# Designing a minibinder against human VPS28

Our target is human vacuolar protein sorting-associated protein 28 homolog, or VPS28.

Target sequence: MFHGIPATPGIGAPGNKPELYEEVKLYKNAREREKYDNMAELFAVVKTMQALEKAYIKDCVSPSEYTAACSRLLVQYKAAFRQVQGSEISSIDEFCRKFRLDCPLAMERIKEDRPITIKDDKGNLNRCIADVVSLFITVMDKLRLEIRAMDEIQPDLRELMETMHRMSHLPPDFEGRQTVSQWLQTLSGMSASDELDDSQVRQMLFDLESAYNAFNRFLHA

Starting binder: SSPDPEEYLRVLLPTVYINGEAEARGVILPDEDPDYLELYAFGPDEDGEPAVFRFRIRRRDFSDSTRVVQATDEDGETVTLTFERPDRDR

Folding the sequences together gives this model.
């Protein structure tokens, strides 16, 4: 199975000394190594999501902490699955069967594309709180993953603003309202495929992290 | 001692050598028994098809500095795992 002898045109006999034969690799090339790296990452995300769901059921994490962690894992899942998807593996169900991954709680989160704390019904205070947490995390993680086009960011910010407006208990002067409104104004001047530059991404991340921390302080006051 | 939510989001992804020979991509995750860890190694099987190999490691035998550990495979057999550790914040 091992092969490490390079063949290079215009060079004398290869394999003349230890550096040409010292490593034996399971992977045939950088592309094959990347394939297994991607599979391992997807596997880890799904298993972690399953463990997080179990921890929530056991009351080992608060609803706010769970919602944030699950939202991060769902963003990571989408990125990881895109890297694995291809002719050999076309669905997450196929991936799980192939690698004997038994994670039914994670599969429900993937199917619904939302933490369990976020319900389909609107107007409920707990649902609004969960929606706000999920939307903050989603936008910040998109930016961290280099997803920065206007049409990828604006819909989430718009929904975040609308959800905060539905929360009657959120103070009218909550700083997050102004922060999101100002960024929506900036985005309204952009074309759908325009991307935020590096300076704008850094500033938006900073602004959203500040607003999210303020929101968490409001929830725990 | 339940782990906090950030521990559920951390995954160790070492390069692993199984019995000193087969290089694979490793994923280390908590086990339901707190005395153990689960390690999954990804690589080709005998037919060249993608496969995962499962191992169980005693938690007391594993740390960020561990280079070699004895693990148990799915058949209950002892195997030696050797790690190349990435320099990661853990």
């Amino acid at each position: 199975m091992f092969h490490g002898i390079p063949a290079t045109p215009g060079i004398g006999a290869p394999g003349n000394k230890p550096e040409l034969y010292e490593e034996v690799k399971l992977y045939k090339n950088a592309r094959e190594r990347e394939k297994y790296d991607n599979m391992a990452e997807l596997f880890a995300v799904v298993k972690t999501m399953q463990a997080l769901e179990k921890a929530y059921i056991k009351d080992c994490v608060s609803p706010s902490e769970y919602t944030a962690a699950c939202s991060r894992l769902l963003v990571q899942y989408k990125a990881a699955f895109r890297q694995v998807q291809g002719s050999e593996i076309s669905s997450i169900d196929e991936f799980c069967r192939k690698f004997r991954l038994d994670c039914p709680l994670a599969m429900e989160r993937i199917k619904e594309d939302r933490p369990i704390t976020i319900k389909d019904d609107k107007g409920n205070l707990n649902r609004c709180i969960a929606d706000v947490v999920s939307l903050f995390i989603t936008v910040m993680d998109k930016l961290r993953l280099e997803i920065r086009a206007m049409d990828e960011i604006q819909p989430d910010l718009r929904e975040l603003m609308e959800t905060m407006h539905r929360m009657s208990h959120l103070p009218p002067d909550f700083e997050g309202r102004q922060t999101v409104s100002q960024w929506l104004q900036t985005l309204s001047g952009m074309s759908a495929s325009d991307e935020l530059d590096d300076s704008q991404v850094r500033q938006m991340l900073f602004d959203l992290e500040s607003a999210y921390n303020a929101f968490n302080r409001f929830l725990h006051a | 001692s339940s782990p906090d939510p950030e521990e559920y989001l951390r995954v160790l992804l070492p390069t692993v050598y199984i019995n000193g020979e087969a290089e694979a991509r490793g994923v280390i995750l908590p086990d339901e028994d707190p005395d153990y860890l689960e390690l999954y190694a990804f690589g080709p099987d005998e037919d060249g098809e993608p496969a995962v190999f499962r191992f169980r490691i005693r938690r007391r035998d594993f740390s960020d500095s561990t280079r070699v550990v004895q693990a148990t495979d799915e058949d209950g057999e002892t195997v030696t795992l050797t790690f190349e550790r990435p320099d990661r914040d853990r």

Every structure and outcome we discuss is a computer prediction, with nothing measured at the bench.

## Step 1

We begin by changing the binder's glutamate 21 and proline 44 to arginine, and the predicted interaction suffers. Pro44 rests against target Leu26 and Tyr36. Arg44 keeps both and forms a salt bridge with target Glu32, but sits near the target's positive Lys28. Arg21 reaches target Ile11, Tyr21 and Glu22, while binder Arg25 loses its salt bridge to target Asp37. Repulsion and that loss may outweigh the gains. The starting design remains our baseline.

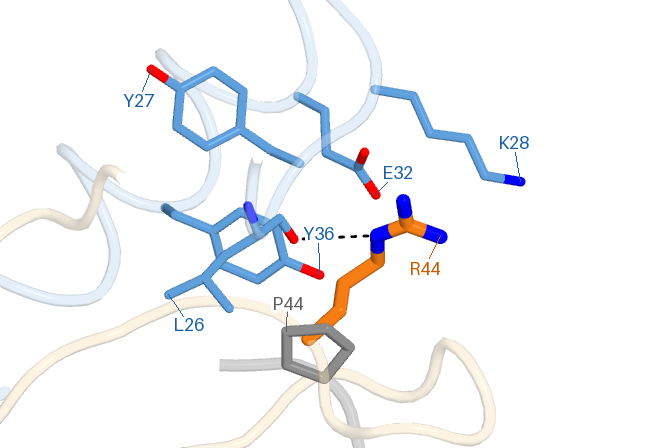
Proline 44 to arginine, with the old side chain gray, the new one orange, and target Leu26, Lys28, Glu32 and Tyr36 blue. Dashes in these pictures mark polar contacts in a single prediction; the discussion ignores those that don't recur across predictions.

## Step 2

Changing leucine 29 to tyrosine, on strand 2, is expected to leave binding about as tight. Either residue lies against target Lys47. Tyrosine adds hydrogen bonds to target Thr48, but these may only replace bonds to water. We keep leucine.

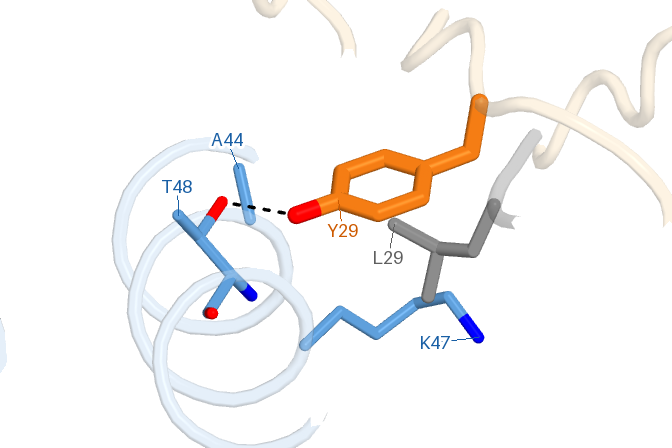
Leucine 29 to tyrosine, beside target Ala44, Lys47 and Thr48.

## Step 3

Next comes a variant carrying tyrosine 40 to valine, proline 44 to phenylalanine and proline 50 to tyrosine, which falls far below the baseline in predicted binding. The original residues, on strands 3 and 4, cover a largely hydrophobic target patch including Tyr36, Met39, Phe43 and Phe99. The variant cannot be placed reliably, so we have no new contacts to inspect and cannot blame any single edit.

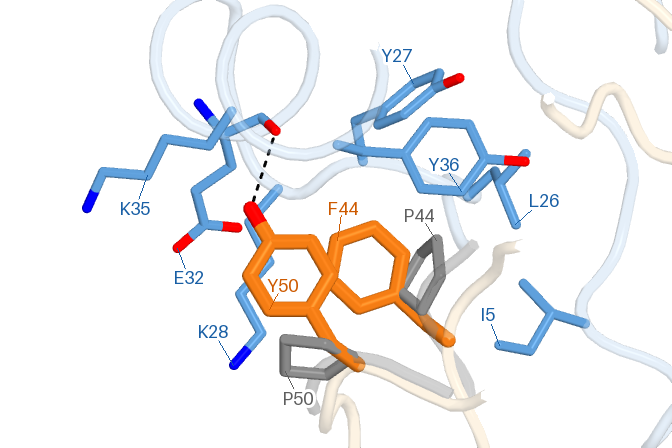
Proline 44 to phenylalanine and proline 50 to tyrosine near target Leu26, Lys35 and Tyr36, with the old binder overlaid on the new pose.

## Step 4

Now compare glutamate 21 to isoleucine with the baseline: the prediction is roughly a tie. Glu21, on strand 2, has no consistent partner, whereas isoleucine touches target Pro6. Binder Pro50 meanwhile leaves target Tyr36, perhaps offsetting the gain. Glutamate stays.

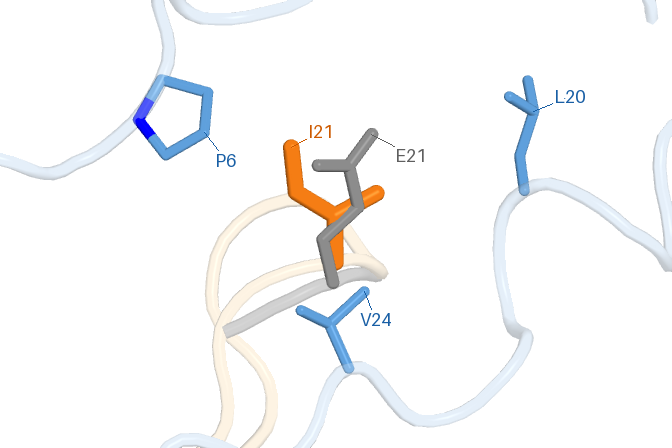
Glutamate 21 to isoleucine near target Pro6, Leu20 and Val24, with the old binder overlaid.

## Step 5

With tyrosine 8 to glutamate, leucine 9 to arginine and tyrosine 40 to histidine, modelled binding is looser. In helix 1, Tyr8 lies against target Ala51 and Ala55, and Leu9 against target Ala69 and Leu73. Their replacements end up elsewhere, by target Val75, Ala79 and Gln83, which suggests that charges suit the original nonpolar surface poorly. His40 also loses target Lys47, so the cause may be shared.

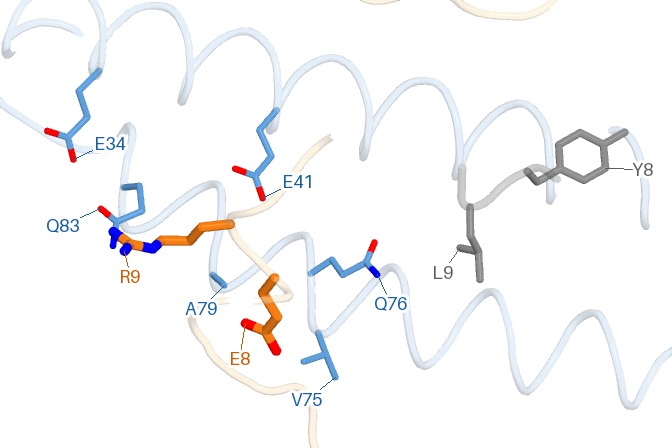
Tyrosine 8 to glutamate and leucine 9 to arginine near target Glu41, Val75, Ala79 and Gln83, with the old binder overlaid.

## Step 6

We change phenylalanine 42 to leucine, on strand 3, and the computed interaction benefits. Leucine gives up target Tyr36 but keeps Met39, Ala40, Phe43 and Phe99, and binder Val27 now reaches target Phe43 too. A smaller hydrophobic side chain may let the sheet settle more snugly onto this patch. This becomes our baseline.

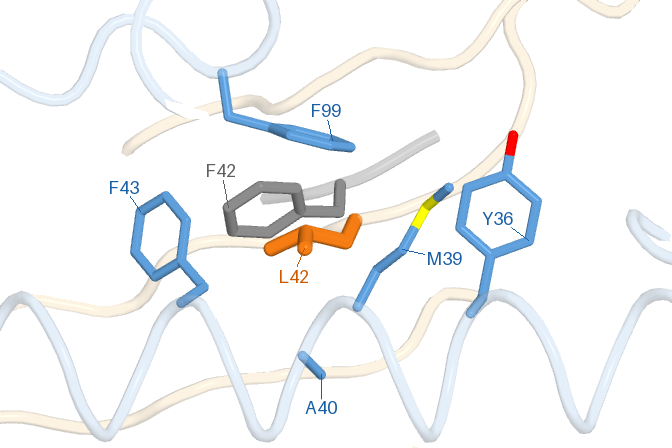
Phenylalanine 42 to leucine, among target Tyr36, Met39, Ala40, Phe43 and Phe99.

## Step 7

Together, aspartate 4 to tyrosine, phenylalanine 53 to glutamate and arginine 54 to proline are expected to tighten binding. In helix 1, Tyr4 meets target Val61, where aspartate has no lasting contact. On strand 4, Glu53 and Pro54 only graze target Arg100. The added packing may help, as may a more negative charge near that arginine, but we cannot separate the effects. All three edits go forward.

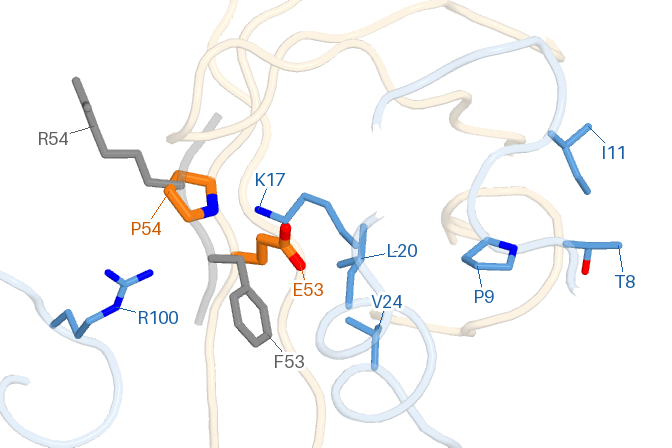
Phenylalanine 53 to glutamate and arginine 54 to proline, with target residues including Leu20, Val24 and Arg100.

## Step 8

Now we have a binder carrying glutamate 21 to arginine and glutamate 53 to aspartate, which roughly matches the baseline in predicted binding. Arg21 loses the hydrogen bond that Glu21 now makes to target Thr8, and the shorter Asp53 no longer brushes target Arg100. The pose differs, yet neither contact seems essential. We take neither edit.

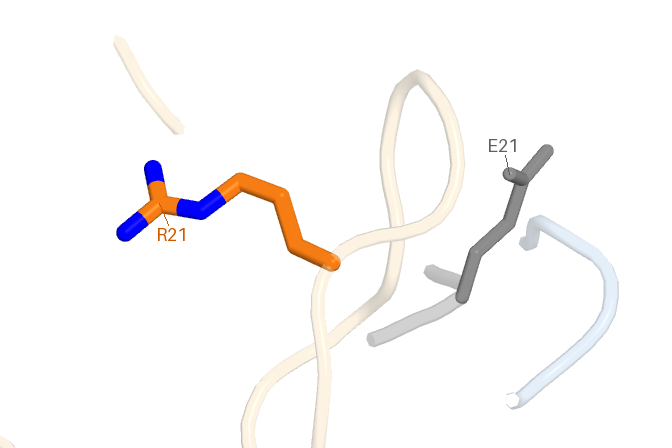
Glutamate 21 to arginine, with the old binder overlaid and no target residue near enough to draw.

## Step 9

Set valine 52 to tyrosine against the baseline, and the prediction is worse. Val52, on strand 4, nestles against target Phe43 and Phe99 while its backbone hydrogen-bonds to target Arg100. Tyrosine keeps those aromatic neighbours, but its backbone bonds to target Gly4 instead. Binder Val11 and Leu13 also lose target Ala44 and Ala40, so the larger ring may be pushing the binder out of position.

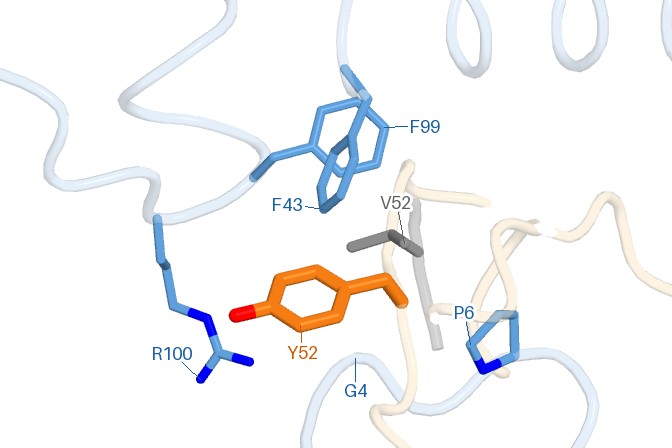
Valine 52 to tyrosine, beside target Gly4, Phe43, Phe99 and Arg100.

## Step 10

With threonine 15 to glutamate, alanine 51 to leucine and aspartate 75 to glutamate, modelled binding is on par with the baseline. On strand 1, Glu15 turns a glancing contact with target Arg33 into a salt bridge. Binder position 51 stays marginal, and 75 has no regular partner. The bridge may be offset by losses, such as binder Tyr8 leaving target Ala51. The baseline stands.

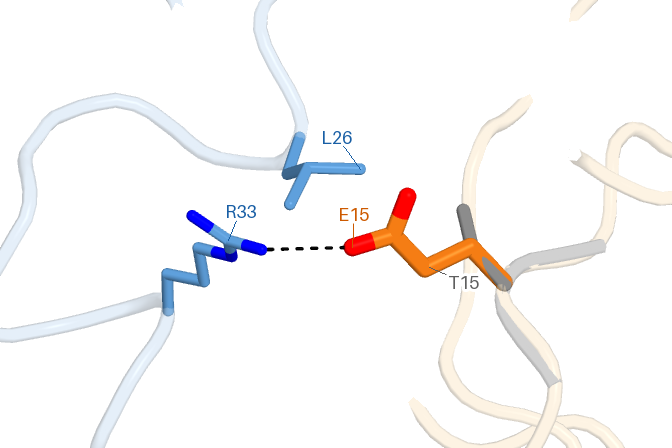
Threonine 15 to glutamate near target Leu26 and Arg33, with the old binder overlaid.

## Step 11

We change arginine 25 to serine, on strand 2, and the predicted interaction improves. Arginine forms a salt bridge with target Asp37, but also brings positive charge close to target Arg33. Small, neutral serine holds Asp37 through hydrogen bonds and bonds to target Tyr27 as well. It plausibly keeps the polar attachment while removing the repulsion, and we carry it forward.

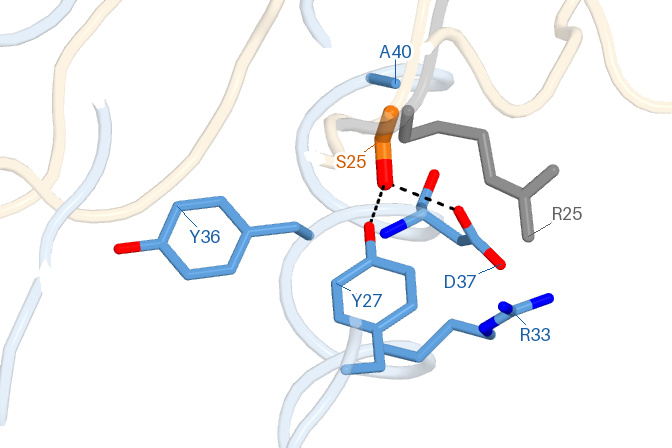
Arginine 25 to serine, among target Tyr27, Arg33, Tyr36 and Asp37.

## Step 12

Proline 5 to leucine, together with leucine 29 to methionine, is expected to leave the binder holding more tightly. In helix 1, Pro5 by now has no stable partner, whereas Leu5 leans on target Glu65. Met29 lies against target Lys47, as leucine does. The extra reach at 5 or the flexibility at 29 could help, though neither is tested alone. Both join the baseline.

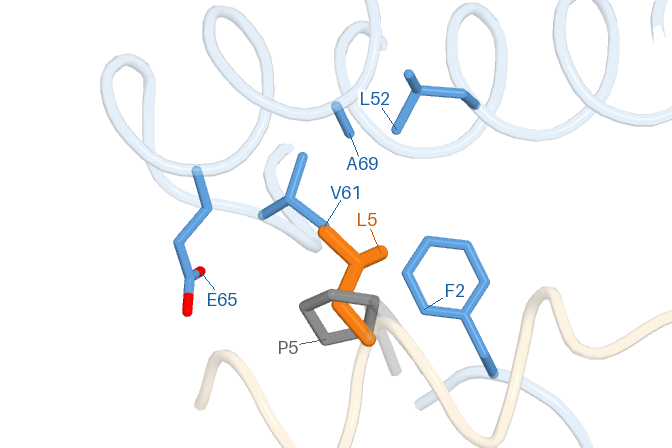
Proline 5 to leucine near target Val61, Glu65 and Ala69, with the old binder overlaid.

## Step 13

Consider a binder carrying glutamate 7 to isoleucine and arginine 90 to asparagine, which about equals the baseline in predicted binding. These positions, in helix 1 and at the chain's end, make no sustained target contact before or after, which may explain the tie. We leave both edits behind.

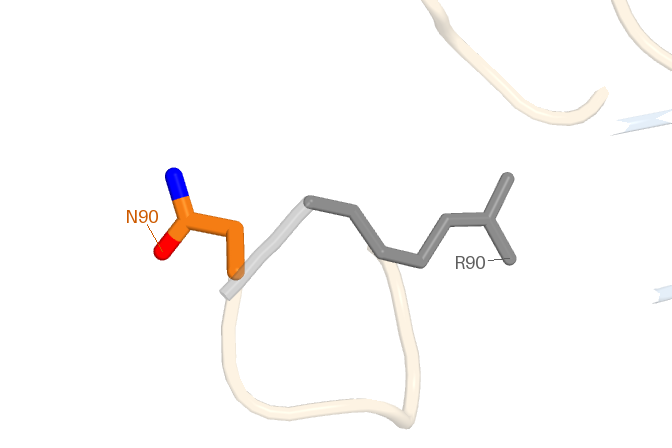
Arginine 90 to asparagine, with the old binder overlaid and no target residue near enough to draw.

## Step 14

Against the baseline, tyrosine 40 to phenylalanine is computed to be about equivalent. This ring on strand 3 still lies against target Phe43 and Lys47, but without its hydroxyl it cannot hydrogen-bond to the lysine. That bond appears to add little. Tyrosine stays.

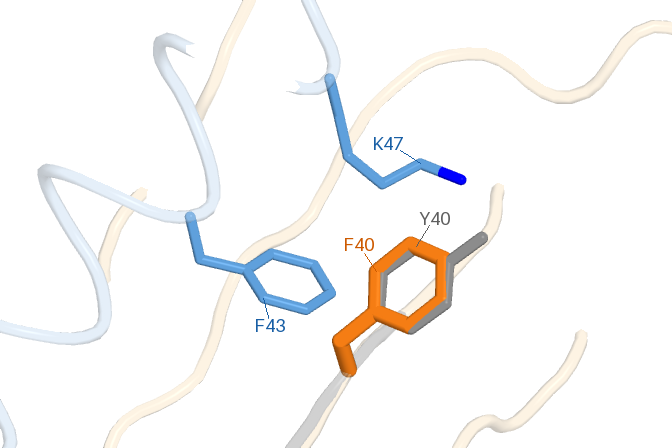
Tyrosine 40 to phenylalanine beside target Phe43 and Lys47, with the old binder overlaid.

## What this target wants

The highest-ranked variant comes from step 12 and also carries the edits of steps 6, 7 and 11. Its predicted binding is far better than the starting design's, and its interface is modelled with confidence.

Final binder: SSPYLEEYLRVLLPTVYINGEAEASGVIMPDEDPDYLELYALGPDEDGEPAVEPFRIRRRDFSDSTRVVQATDEDGETVTLTFERPDRDR

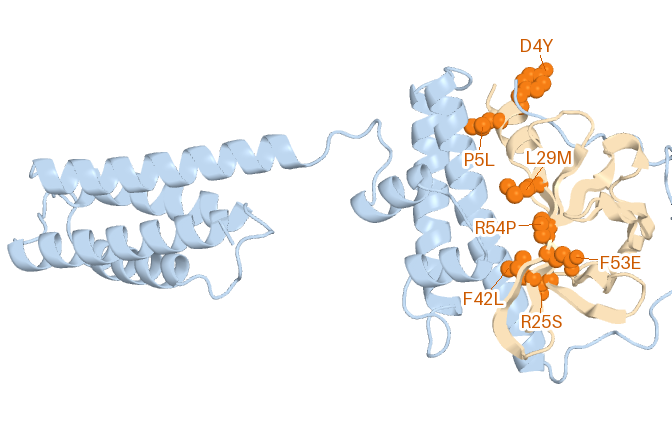
The whole final complex, with the target pale blue, the binder pale orange and the changed side chains as orange spheres.

The predictions favor a hydrophobic sheet face over target Met39, Ala40, Phe43 and Phe99, built from the binder's modestly sized Val27, Leu42 and Val52. Alongside, they favor an aromatic ring at binder position 40 and a nonpolar chain at 29 against target Lys47, with leucines at 5 and 9 in helix 1.

Around that core, they favor a small, neutral hydrogen-bonding residue at binder position 25. The binder's acidic Glu23, Glu32 and Glu74 pair with target Arg33, Lys54 and Arg100, though no edit tests them.

They disfavor bulky rings at binder positions 42 and 52, and positive charge beside target Arg33. Less certainly, since those edits come in groups, they argue against putting charges at binder positions 8 and 9 or replacing its prolines at 44 and 50 with large side chains.